Biochemist: What are we starting from?

Structural biologist: A nanobody against a DUF6188 family protein from Intrasporangium. Every structure and every effect on binding here is a computed prediction, with nothing measured.

Biochemist: Then these are the sequences, numbered sequentially rather than by an antibody scheme.

Target: MIPSLSDKVLEIAKLDFALMLWTEDNWQITLAGDAVIRRPDHVAERVDTTAQEDQPPESVRALIGRKITGLSVSDRGDLTLSLDDIVIECPVGVDYESWQLNGPRGEIIVCGPGGRLTEWGPRRD

Starting binder: QVQLVESGGGLVQPGGSLRLSCAASGFDFSYYQLGWFRQDPGKEREFVAALLPNGDTTAYADSVKGRFTISRDNAKNTLYLQMNNPKPEDTAVYYCARPVMLLSAASRSRRNYWGQGTQVTVSS

Here is the predicted structure of the unmutated complex.
């Protein structure tokens, strides 16, 4: 099952051949597909997930400190992450994995090509 | 600059044990998943095991569950694969990796970091 992650706060955002996001309570969201950030009063901003940048673009840095208000996955495997009025979309790819979620209790969800999900965890205790 | 250097490969008898090491540098261990993949000649690299930064989170291919253990020493920036009770079908070149995605060796391969590989041979 896809966790909602609602009320969790993003602590870290990195661009290192993926958009890598971390919550204060050790959830990690990794977006390696064609991710797009939509913010009020901005044109849609594509994240170059093939890039590695020590200082990520302002659109990525603006995510730090924001609270997650929703996380959903379409029937096709497209991921949508909501941070109040900021929306991040990561569509499913056909050739490679597009996104991954990891949680502090051993939760792992990997979205493979065509939207096929592979899951491990959580740990029982 | 990211570097991954494997060691510890060699010949092992079935039922014995062998420990592979991977010295990592050039990145903060605390933010990245690390893993072991292996490759038979003429085949693609296959997932063996991974260690995620979220607590004590590990994942194993079904073929090695209960026999192999992945671990790390953060003070030494070193990843380990303990191979217990190896079988002849475990013979392969083993690669340490920092993959972008957990499962795919063929994921946009130029975005993954790999070591040079270390040969493990399980005698029959």
């Amino acid at each position: 099952m896809i966790p909602s992650l609602s009320d969790k706060v993003l602590e870290i955002a990195k661009l290192d051949f993926a958009l890598m996001l971390w919550t204060e309570d050790n959830w990690q969201i990794t977006l390696a597909g064609d991710a797009v950030i939509r913010r009020p009063d901005h044109v849609a901003e594509r994240v170059d997930t093939t890039a590695q940048e020590d200082q990520p673009p302002e659109s990525v840095r603006a995510l730090i400190g924001r609270k997650i208000t929703g996380l959903s996955v379409s029937d096709r495997g497209d991921l949508t992450l909501s941070l109040d009025d900021i929306v991040i979309e990561c569509p499913v790819g056909v050739d490679y994995e597009s996104w991954q979620l990891n949680g502090p209790r051993g939760e792992i969800i990997v979205c493979g090509p065509g939207g096929r999900l592979t899951e491990w965890g959580p740990r029982r205790d | 600059q990211v570097q991954l250097v494997e060691s510890g490969g060699g010949l092992v008898q079935p039922g014995g044990s062998l420990r592979l090491s991977c010295a990592a540098s050039g990145f903060d261990f605390s933010y990245y998943q690390l893993g072991w993949f292996r490759q038979d000649p003429g085949k693609e690299r296959e997932f063996v095991a991974a260690l995620l930064p979220n607590g004590d989170t590990t994942a194993y291919a079904d073929s090695v569950k209960g026999r192999f253990t992945i671990s790390r020493d953060n003070a030494k920036n070193t990843l380990y694969l303990q191979m217990n009770n190896p079988k002849p079908e475990d013979t392969a070149v083993y690669y340490c990796a920092r993959p972008v995605m957990l499962l795919s060796a063929a994921s946009r391969s130029r975005r993954n970091y790999w070591g040079q590989g270390t040969q493990v041979t399980v005698s029959s």

How does it sit?

Structural biologist: The binder's CDR3 lies across target strands, hydrogen-bonding to Q100 and E97 and forming a salt bridge with D16. CDR1 covers the target's I12, M20 and W22, while CDR2 reaches its G106, I108 and R123.

Biochemist: In the first trial, does V100I/S107L/Y113K send binding up, down or nowhere?

Structural biologist: Down, as predicted. The binder's I100 and K113 still touch target F17, and L107 only grazes target Y96. Lysine may suit F17 less than an aromatic ring does, but no replacement is isolated. The start remains the incumbent.

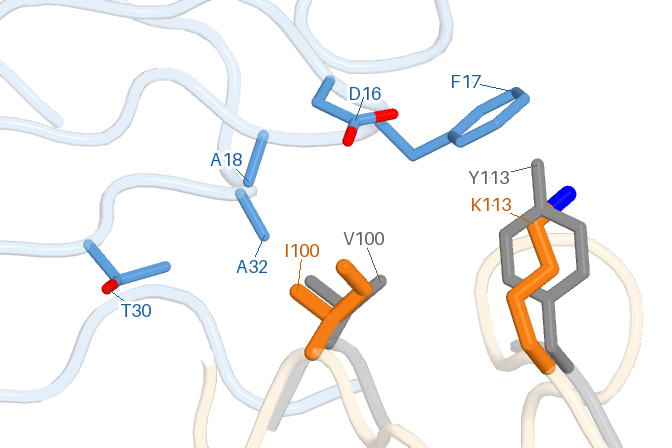
V100I and Y113K near target D16, F17 and A18, with old side chains gray, new ones orange and target residues blue. Each close-up shows one of several predicted models, with close polar atoms joined by dashes; the text goes by what most predictions agree on, which may be fewer bonds.

Biochemist: Is Q33N bad news?

Structural biologist: Yes, predicted binding weakens. In CDR1, glutamine hydrogen-bonds to target Q100. Asparagine, one carbon shorter, seems to fall short here.

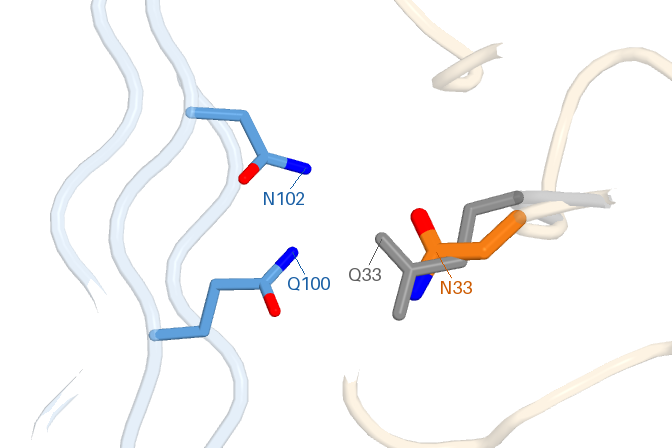
Q33N beside target Q100 and N102.

Biochemist: Does binding rise after Q33N/L102F/R108L?

Structural biologist: Yes, it is predicted to rise, making this the incumbent. The binder's F102 keeps the backbone hydrogen bond to target Q100 and lays a ring against hydrophobic I108 and W120, though contact with V110 goes. Binder L108 touches target E97 as well as Y96. Since Q33N alone hurts, the gain presumably needs one or both CDR3 replacements.

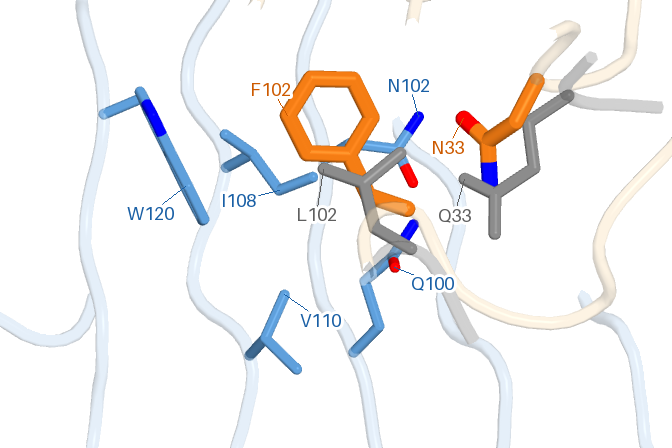
L102F and Q33N with target Q100, I108 and W120.

Biochemist: Does V100P/M101F/L103G hurt or help?

Structural biologist: It hurts badly in the prediction. The binder's F101 covers much the same surface as methionine, but G103 gives up leucine's contact with target W120. Proline and glycine could also disturb CDR3's shape, so the blame can't be assigned.

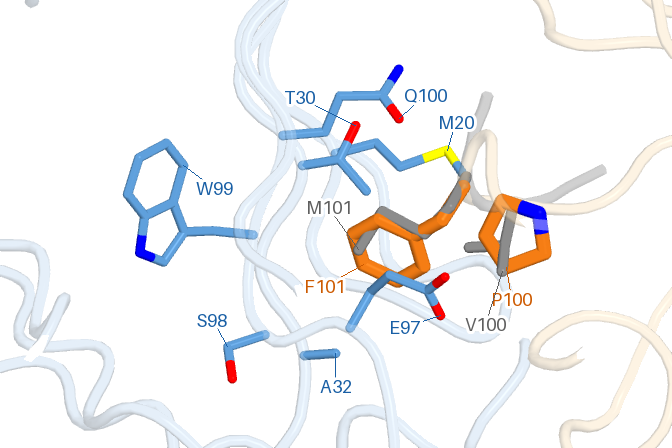
M101F and V100P near target T30, E97, W99 and Q100.

Biochemist: Up, down or flat for F102R?

Structural biologist: Predicted binding goes sharply down. Arginine still touches target W120 but loses I108 and the backbone bond to Q100. A charged side chain probably sits poorly on this hydrophobic patch.

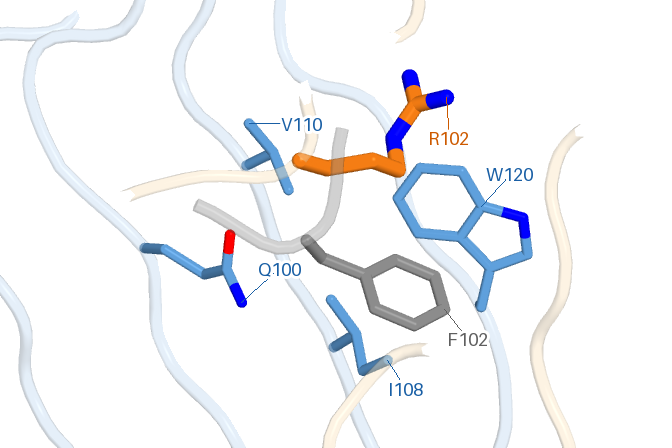
F102R with target Q100, I108 and W120.

Biochemist: Would Y31R/D56L be bad news?

Structural biologist: No, the prediction is good news, and it becomes the incumbent. In CDR1, R31 keeps tyrosine's contacts with target I12 and W22 and adds a salt bridge to E11. In CDR2, L56 gives up a salt bridge to target R123 but lies against R105, G106 and R123, plausibly using the arginines' hydrocarbon stems. Either replacement could be responsible.

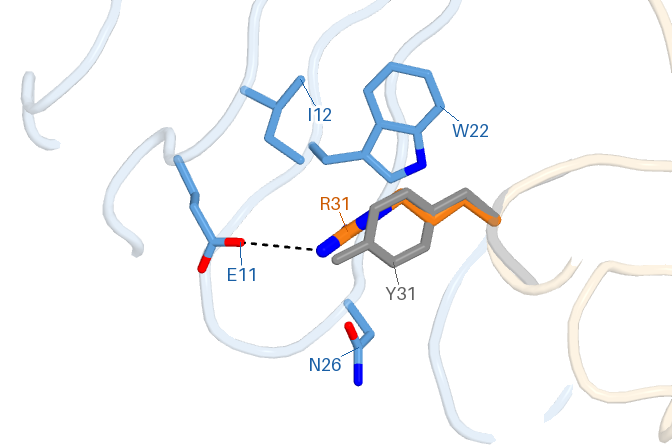
Y31R beside target E11, I12 and W22.

Biochemist: Does P53Q raise binding?

Structural biologist: No, it is expected to stay flat, so the incumbent stands. This CDR2 proline hardly meets the target, whereas glutamine hydrogen-bonds to the backbone of target N26. The binder's L56 and T57 each lose a contact, perhaps cancelling that gain.

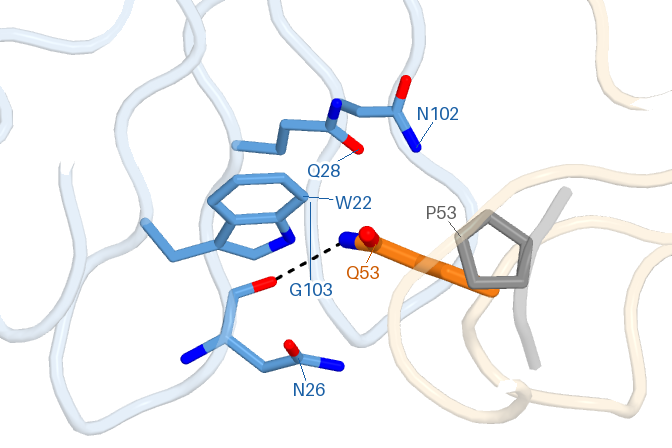
P53Q near target N26, Q28 and N102.

Biochemist: Does R31L/N33P/R111K help or hurt?

Structural biologist: It is predicted to hurt a great deal. The binder's L31 loses the bridge to target E11, and P33, like asparagine, makes only glancing contact. In CDR3, R111 hydrogen-bonds to target Y96 and the backbones of F17, A32 and T49. Of those bonds, lysine keeps only the one to T49.

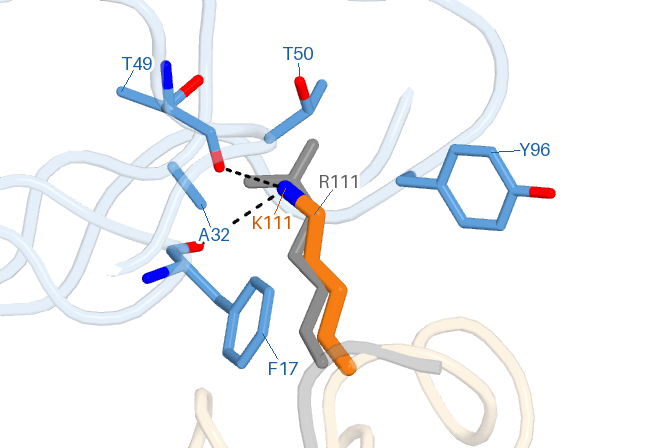
R111K among target F17, A32, T49 and Y96.

Biochemist: And R31L/N33P by itself: up, down or flat?

Structural biologist: Flat, by prediction, and the incumbent stays. Binder L31 holds on to target W22, while P33 just brushes Q28 and Q100. That points to R111K for the previous collapse, probably because lysine's single amine cannot bridge as many partners as arginine's guanidinium group.

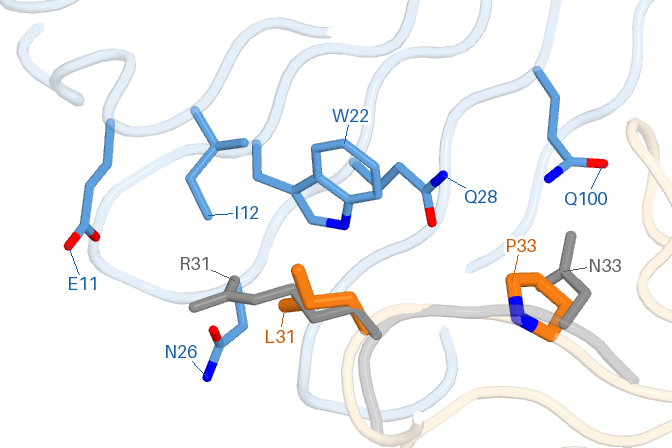
R31L and N33P with target E11, W22 and Q100.

Biochemist: Is Y32L bad news for the binder?

Structural biologist: Yes, binding is modelled as weaker. The CDR1 tyrosine rests against target M20 and W22, while leucine finds no lasting contact, and the neighbouring R31 loses its backbone bond to W22. The ring's reach seems to matter.

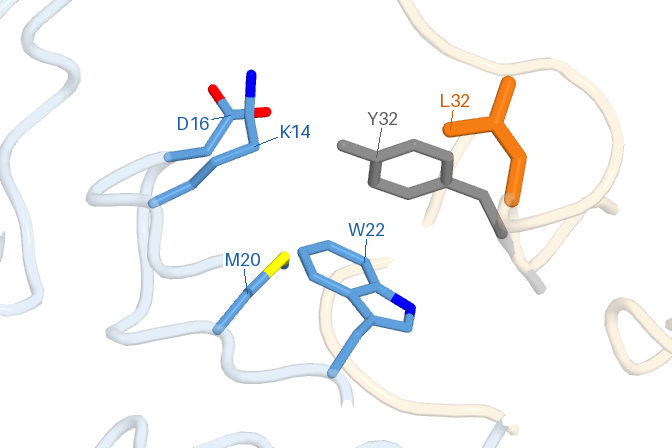
Y32L near target M20 and W22.

Biochemist: Does binding rise with R31M?

Structural biologist: No, the prediction stays level, leaving the incumbent in place. Methionine keeps the contacts with target I12 and W22 and loses only the E11 salt bridge, which apparently adds little.

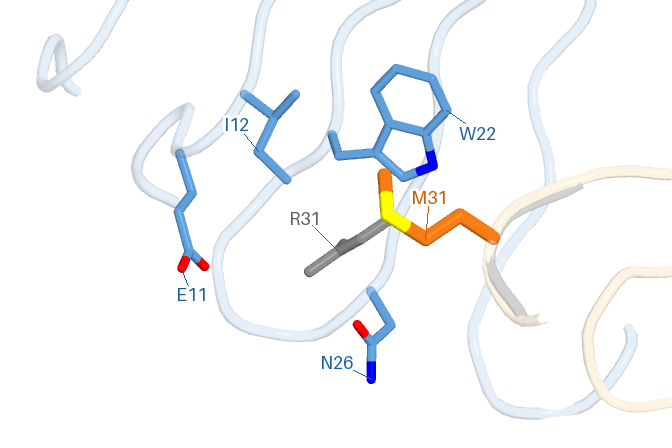
R31M beside target E11, I12 and W22.

Biochemist: Does F102Y hurt or help?

Structural biologist: It hurts predicted binding. Tyrosine retains phenylalanine's contacts with target Q100, I108 and W120, so those don't explain it. The binder's L52, N54 and L56 each lose a contact, suggesting that the added hydroxyl may unsettle CDR2.

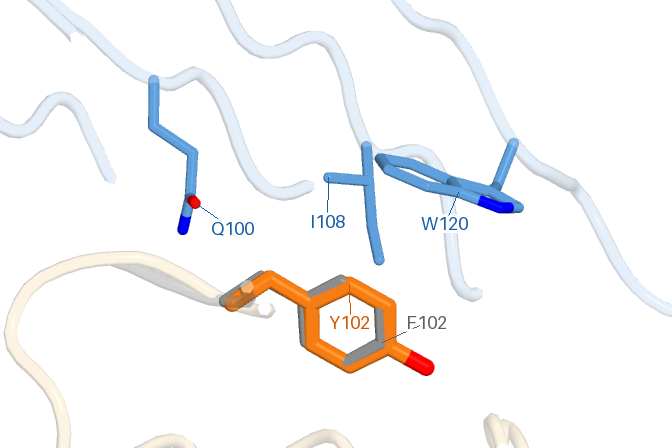
F102Y with target Q100, I108 and W120.

Biochemist: Which way does R31L alone move binding?

Structural biologist: It is computed to be flat, so the incumbent holds. Leucine lets go of target E11 and I12 but keeps the contact and backbone bond with W22, as every residue tried here does.

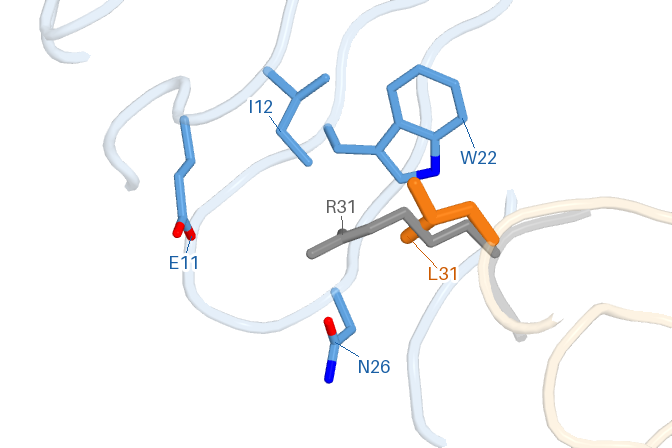
R31L beside target E11, I12 and W22.

Biochemist: Is F102N/L108F bad news?

Structural biologist: Yes, very bad news for predicted binding. The binder's N102 keeps its backbone bond to target Q100 but abandons I108 and W120. Binder F108 adds contact with target A32, while R111 loses its bond to Y96. Uncovering the hydrophobic patch is a plausible cause, though the two replacements aren't separated.

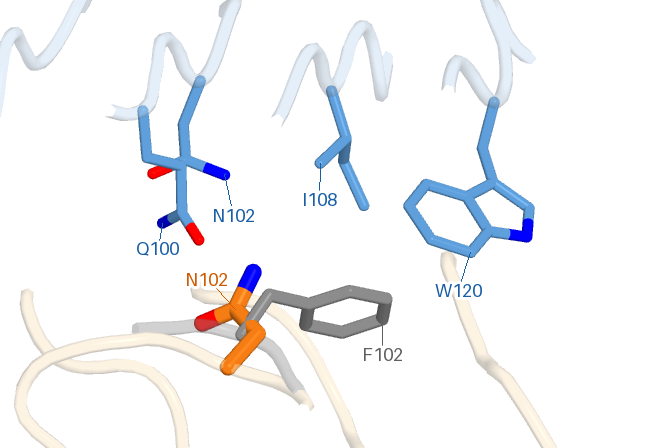
F102N with target Q100, I108 and W120.

Biochemist: Does L52N make binding rise?

Structural biologist: Yes, the prediction rises, and this is the new incumbent. The CDR2 leucine touches target N102, G106 and I108, and asparagine keeps only I108. However, binder N33 now hydrogen-bonds to target N102, and binder T57 gains contact with I108. A less bulky, polar residue may let its neighbours settle, despite some lost CDR3 contacts.

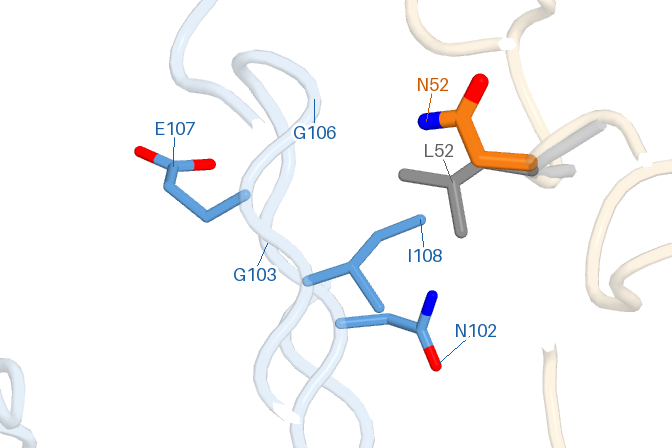
L52N near target N102, G106 and I108.

Biochemist: Does N54R/Y113R help or hurt?

Structural biologist: Neither, by prediction, so it isn't kept. Binder R54 bonds to the backbone of target P104 just as asparagine does. Binder R113 trades tyrosine's hydrogen bond to target D16 for a salt bridge and still touches F17, apparently an even exchange.

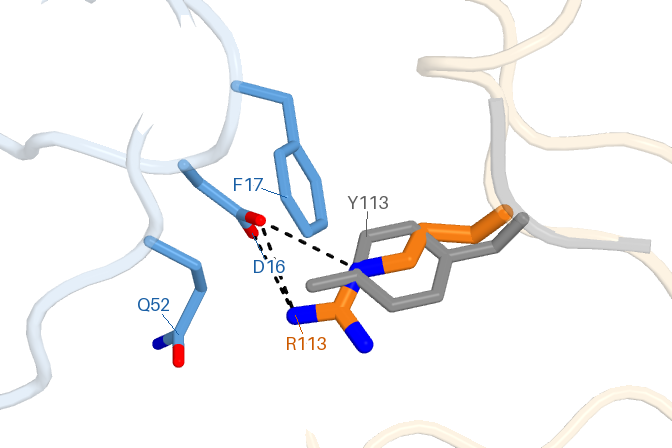
Y113R beside target D16 and F17.

Biochemist: Which design is best overall?

Structural biologist: The one carrying Y31R/Q33N/L52N/D56L/L102F/R108L. It is predicted to bind far better than the start, with a confidently modelled interface.

Final binder: QVQLVESGGGLVQPGGSLRLSCAASGFDFSRYNLGWFRQDPGKEREFVAALNPNGLTTAYADSVKGRFTISRDNAKNTLYLQMNNPKPEDTAVYYCARPVMFLSAASLSRRNYWGQGTQVTVSS

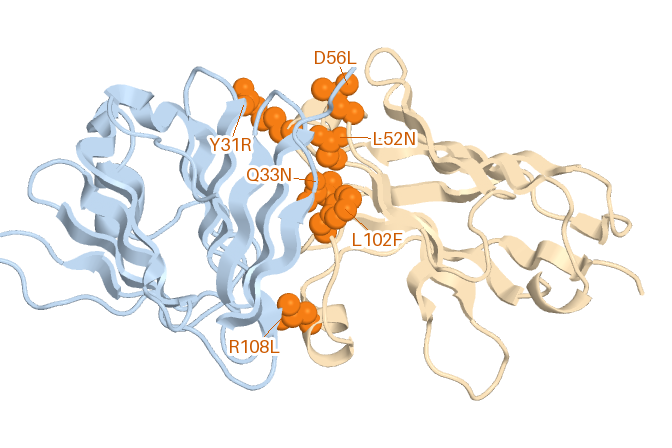
The final complex, target pale blue and binder pale orange, with side chains that differ from the start as orange spheres.

Biochemist: So what does this target want from a binder?

Structural biologist: The predictions favor three anchors: phenylalanine at binder position 102 against target I108 and W120, arginine at 111 bonding to target F17, A32, T49 and Y96, and tyrosine at 32 over target M20 and W22. They also favor asparagine over leucine at 52. Leucines at 56 and 108 belong to improved designs, though neither is tested alone. Position 31 accepts arginine, methionine or leucine, and extra polar bonds are no guarantee of a gain.

The predictions argue against arginine or tyrosine at 102, probably asparagine there too, lysine at 111 and leucine at 32. They also discourage remodelling CDR3 with V100P/M101F/L103G, which strips the binder's L103 from target W120.